# Fitting a minibinder to a bacterial iron-only hydrogenase system regulator

An exposed β-strand poses a double chemical problem: its backbone needs precisely aligned hydrogen-bond partners, while the side chains around it need a complementary surface. At this site on the bacterial iron-only hydrogenase system regulator, those side chains are largely hydrophobic, interspersed with arginines and a serine.

Target sequence: MDTRIALIGIVLSSNDSVDELNHLLSQYREYIIGRMGLPYREKGISIISVAIDAPGDVISALSGKLGMLPGVSTKTIYAKTPEMPAEKTLTETHKTAPKNAQENTSEKEVGTHL

Starting 87-residue minibinder: SLKMMMEFLNEIEDAIEKGDIIDVQAKYNEEEETMDVTFDRIDKKGNEKESKLHIDDEDLIDKFEKEFLKLKKKHQKAILKLAEENQ

The binder's first strand pairs with the backbone of target Arg35 and Gly37. Its second helix runs from target Arg41, across Leu38 and Met36, to Leu7 and Ile5.

All structures and binding effects here come from a computer model's assessment of the interface, not from measurement. Each step modifies the reference, the best design so far, and is compared with it.

## Step 1: I21H

I21H leaves the ranking about the same, and the starting design remains the reference. On the binder's first strand, histidine touches target Ile33 as isoleucine does and adds a hydrogen bond to the Ile32 backbone. Binder Glu58 also gains a salt bridge to target Arg41. The cost of removing water from these polar groups may offset their benefit.

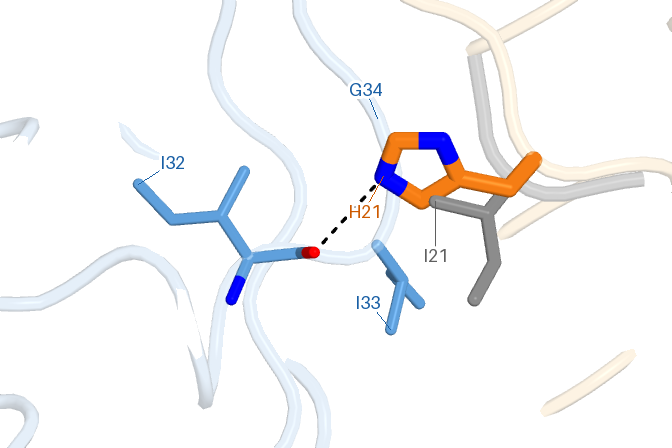
I21H beside target Ile32, Ile33 and Gly34, with the old side chain gray, the new one orange and target residues blue. In every panel, a dashed line is a polar contact in that particular model; the text counts only contacts that most of the models share.

## Step 2: H75W

H75W is predicted to bind better and becomes the reference. Histidine at this position on the second helix reaches target Gly34 and Met36. Tryptophan keeps both and extends to Leu7, Arg35, Ser49 and Ala51, while binder Lys72 gains a hydrogen bond to target Ser49. The broad indole probably covers space left open by the target's small glycine, serine and alanine.

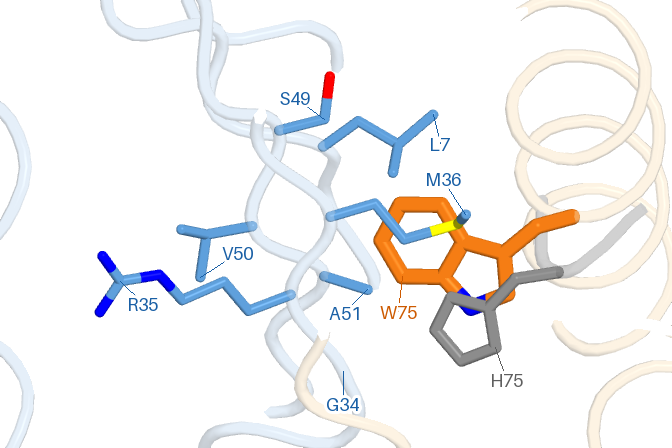
H75W among target Leu7, Gly34, Met36, Ser49 and Ala51.

## Step 3: A26K + K72R

A26K + K72R ranks far lower and is dropped. Binder position 26 loses its backbone hydrogen bond to target Gly37, although the lysine retains Leu38 and reaches Pro39. On the helix, binder Arg72 keeps target Met36 but trades Ser49, hydrogen bond included, for Leu38. The binder sits differently, and its Glu65 leaves target Leu38. Disrupted strand pairing is a plausible cause, but neither change is isolated.

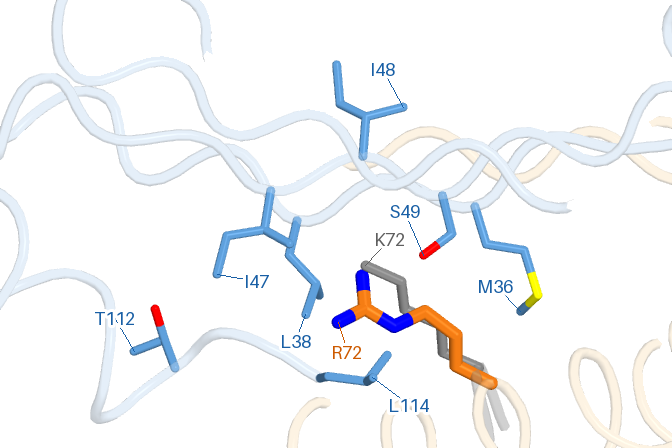
K72R near target Met36, Leu38 and Ser49.

## Step 4: F68E

The calculation disfavors F68E, so phenylalanine stays. Its ring lies over target Met36, Gly37 and Leu38, whereas glutamate misses Gly37. Binder Gln25 also loses its hydrogen bond to target Arg35, and binder Ala26 its side contact with target Leu38. A carboxylate is probably costly to bury against this nonpolar stretch.

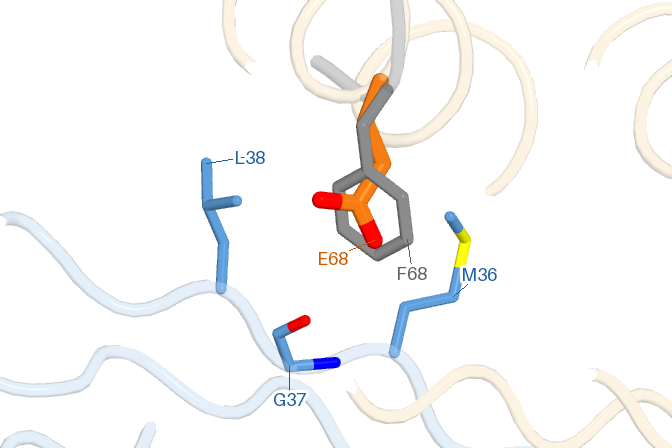
F68E over target Met36, Gly37 and Leu38.

## Step 5: I22G

I22G is a poorer predicted binder and is set aside. The backbone hydrogen bond to target Arg35 survives, but glycine has no side chain to rest against Met36. Binder Ile16 now reaches that methionine, while binder Gln25 loses its bond to target Arg35 and binder Phe68 leaves target Gly37. Lost hydrophobic cover and a more flexible strand may both contribute.

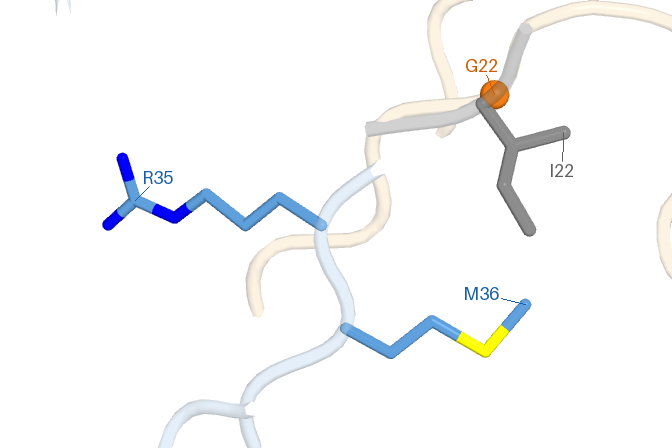
I22G beside target Arg35 and Met36.

## Step 6: V24I + Y28S

V24I + Y28S ranks lower, leaving the reference in place. Binder Ile24 preserves valine's backbone bonds to target Arg35 and Gly37 and its contact with Met36. Serine, however, scarcely reaches target Pro39 and Arg41, which the tyrosine covers. Binder Phe68 also loses target Gly37. The missing ring looks the likelier cause, though the pair cannot establish that.

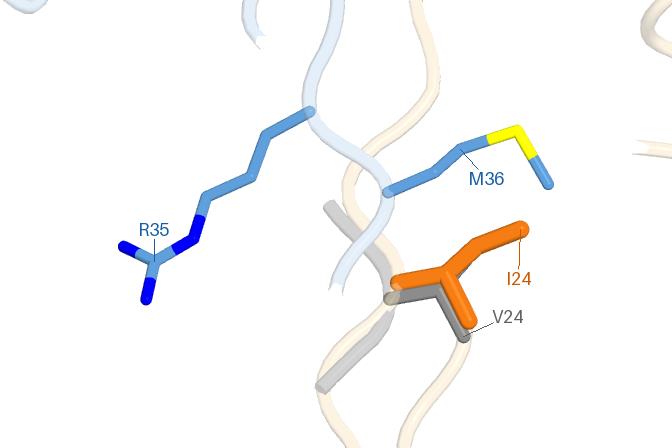
V24I next to target Arg35 and Met36.

## Step 7: D23G + A83V

D23G + A83V is predicted to bind worse and is not kept. Near the helix end, binder Val83 meets target Ile5 and Ala79 just as alanine does. On the strand, binder Gly23 gives up most of aspartate's contact with target Arg35, and binder Gln25 leaves that arginine too. Binder Ile16 gains target Met36, while binder Phe68 loses target Gly37. Glycine may loosen the strand, but valine could also contribute.

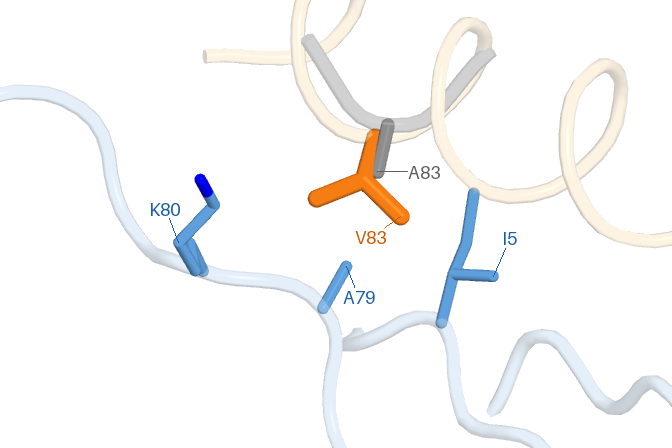
A83V near target Ile5, Ala79 and Lys80.

## Step 8: I22W

I22W is disfavored by the calculation, and isoleucine remains. Tryptophan still touches target Met36, but the backbone bond to Arg35 disappears. Binder Ile21, Val24 and Phe68 lose contact with target Ile33, Met36 and Gly37, respectively. Together with I22G, this suggests a size window: enough side chain to cover the methionine, but not enough to pry the strands apart.

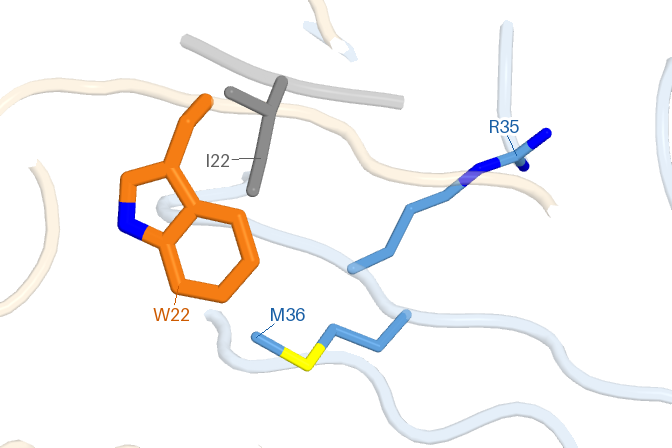
I22W alongside target Arg35 and Met36.

## Step 9: L71I

L71I ranks about level with the reference, which stands. Either isomer only grazes target Met36, so this helix position probably contributes little directly. Binder Phe68 loses target Gly37 here as well, suggesting that this loss alone does not explain the earlier declines.

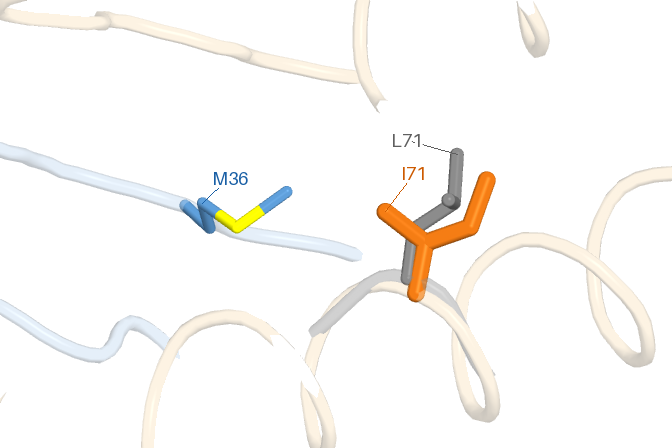
L71I near target Met36.

## Step 10: E65D

With E65D, predicted binding is essentially unchanged, and glutamate is retained. The shorter aspartate keeps the salt bridge to target Arg41 but no longer lies along Leu38 and Arg41. Binder Leu80 also loses target Ala79. Charge appears to matter more than length at this helix position.

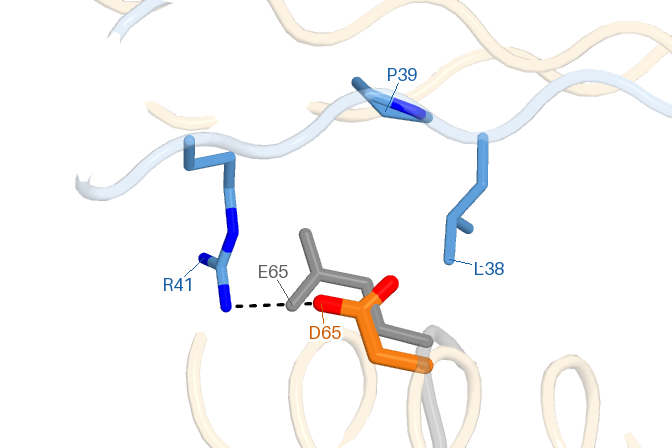
E65D beside target Leu38, Pro39 and Arg41.

## Step 11: N86F

N86F ranks lower and is discarded. At the end of the binder's helix, asparagine has no consistent partner, and phenylalanine only brushes target Pro82. The contacts do not explain the decline.

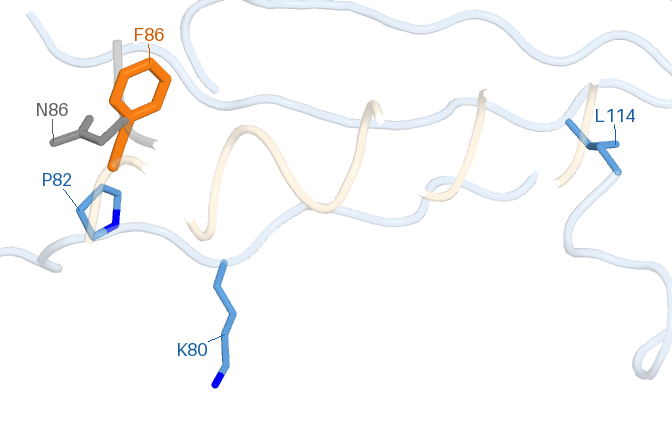
N86F with target Lys80, Pro82 and Leu114.

## Step 12: D23H + K72A

The calculation is roughly indifferent to D23H + K72A, so the reference holds. Histidine preserves aspartate's contact with target Arg35, while alanine gives up Ser49 and nearly all contact with Met36. Binder Ile16 replaces Ile22 against target Met36, binder Gln25 trades target Arg35 for Gly37, and binder Glu65 leaves target Leu38. The lysine's hydrogen bond seems dispensable, unless the changes offset each other.

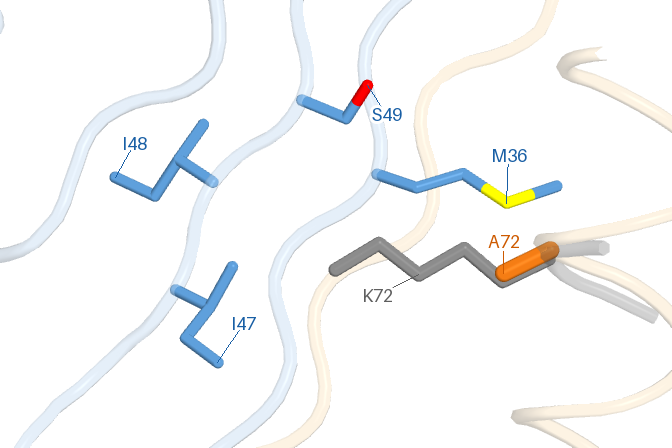
K72A near target Met36, Ile47 and Ser49.

## Step 13: L71I + L80Y

L71I + L80Y is predicted to bind about equally well and is not carried forward. Binder Ile71 stays at the fringe of target Met36, and binder Tyr80 meets target Leu7 and Ala79 as leucine does. Binder Glu58 gains a salt bridge to target Arg41, and binder Gln87 reaches target Lys80, without evident benefit. The larger ring itself finds no new partner.

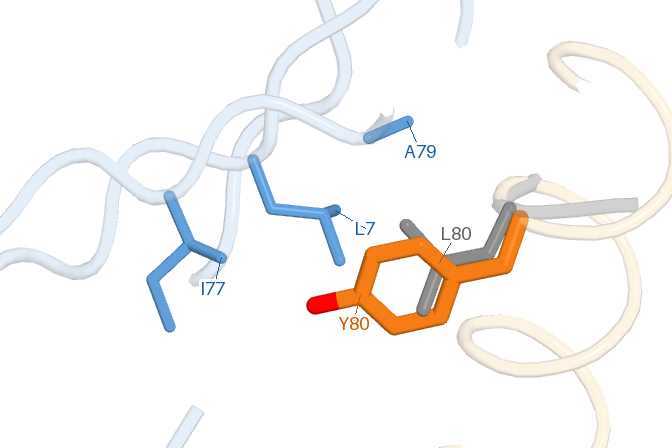
L80Y beside target Leu7, Ile77 and Ala79.

## Step 14: Q76E

Q76E ranks higher and joins H75W in the reference. Like glutamine, this helix glutamate touches target Leu7 and hydrogen-bonds to Ser49, but it also nestles against the serine. The binder repositions, and its Glu58 forms a salt bridge with target Arg41. A carboxylate may accept the serine's hydrogen bond more strongly. The salt bridge alone is a weaker explanation, since it appears without benefit in steps 1 and 13.

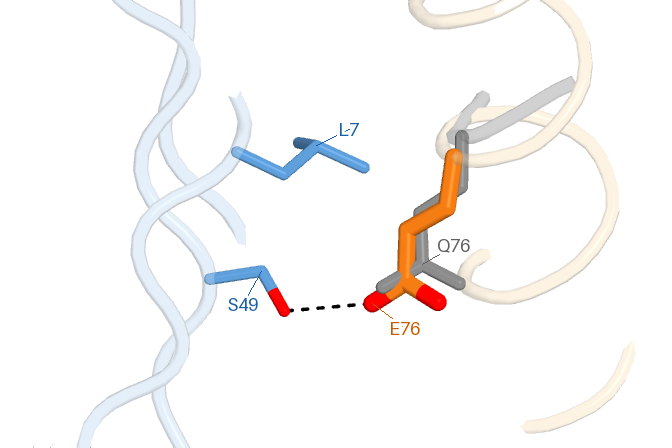
Q76E next to target Leu7 and Ser49.

## Step 15: E76R

E76R is a poorer predicted binder, so glutamate stays. Arginine retains target Leu7 but loses Ser49 entirely. Binder Lys72 gains a hydrogen bond to the backbone of target Ile47, while binder Glu58 loses its bridge to target Arg41. Glutamine, glutamate and arginine together suggest that binder position 76 benefits from an acceptor for the serine hydroxyl, which arginine's side chain cannot supply.

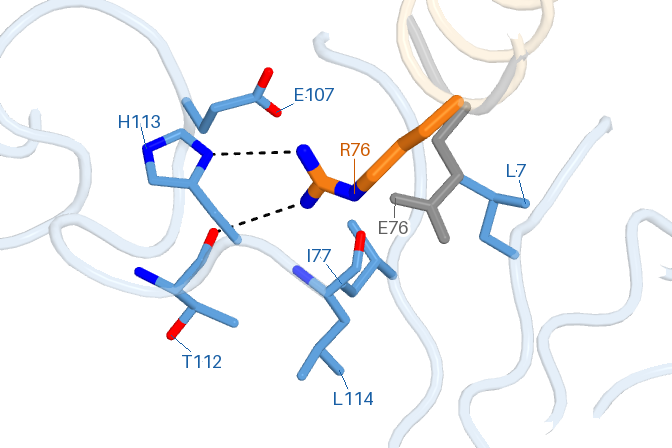
E76R near target Leu7 and Ile77, with the old binder superimposed on the new placement.

## Step 16: V24Y + E58Q

V24Y + E58Q is strongly disfavored by the calculation and is dropped. Tyrosine keeps valine's backbone bonds and its contact with target Met36, but neutral glutamine loses the salt bridge to Arg41. The binder moves, and its Gln25, Ala26 and Phe68 lose contact with target Arg35, Leu38 and Gly37, respectively. Crowding on the strand, the lost charge or both could be responsible.

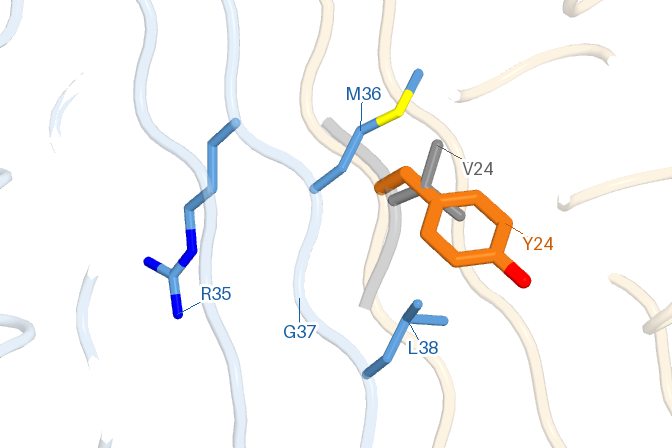
V24Y along target Arg35, Met36, Gly37 and Leu38.

## Step 17: D62A + K72M

D62A + K72M is favored by the calculation and becomes the reference. Alanine surrenders aspartate's salt bridge to target Arg41. Methionine keeps lysine's contact with target Met36 but lacks its hydrogen bond to Ser49. The binder resettles, and its Trp75 now also reaches target Val50. An uncharged chain may suit this nonpolar patch, while binder Glu58 and Glu65 still pair with the arginine. Neither change can be credited alone.

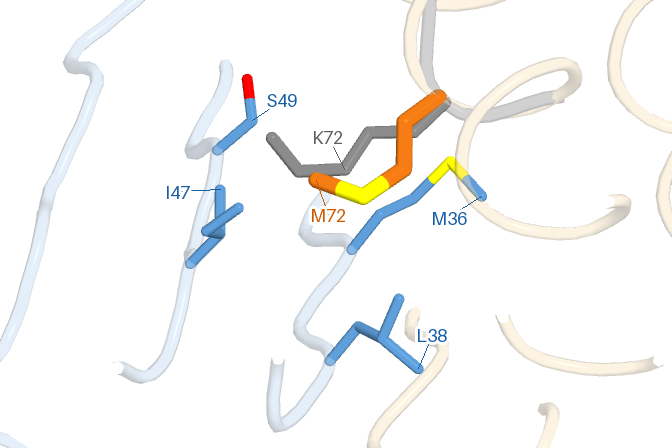
K72M near target Met36, Leu38, Ile47 and Ser49, with the old binder overlaid on the new placement.

## The resulting design

The best design carries D62A + K72M + H75W + Q76E, all on the second helix. It ranks far higher than the start, and its interface is predicted with confidence.

Final sequence: SLKMMMEFLNEIEDAIEKGDIIDVQAKYNEEEETMDVTFDRIDKKGNEKESKLHIDDEDLIAKFEKEFLKLMKKWEKAILKLAEENQ

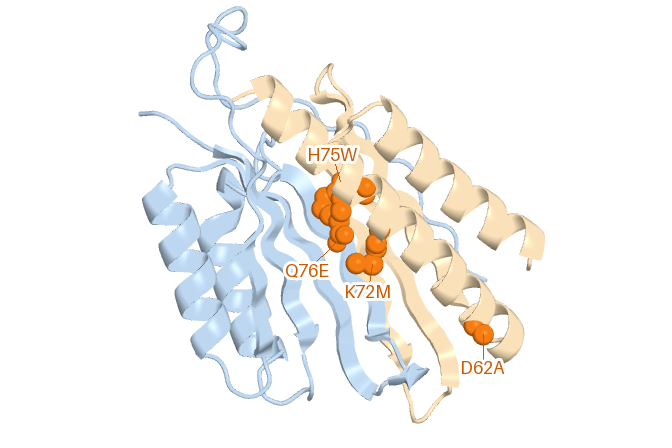
The whole final complex, with the target pale blue, the binder pale orange and side chains that differ from the start as orange spheres.

## What this target wants

The predictions favor a binder strand whose positions 22, 24 and 26 pair with the backbone of target Arg35 and Gly37. Modest nonpolar side chains suit it, as in Ile22, Val24 and Ala26, with binder Tyr28 covering target Pro39 and Arg41.

On the binder's helix, they favor aromatic Phe68 over target Met36 to Leu38, a broad ring at 75 spanning target Gly34 to Ala51, and a carboxylate at 76 facing target Ser49. Acids at binder positions 58 and 65 meet target Arg41, with either length tolerated at 65. Binder Met72 and Ala62 are supported only as a pair.

The predictions argue against glycine or tryptophan at binder position 22, an acid at 68, arginine at 76 and phenylalanine at 86. Paired changes also counsel caution over enlarging positions 24 or 26 and trimming 23 or 28. Added polar contacts do not reliably improve predicted binding, so intact strand pairing and well-fitted hydrophobic cover appear to come first.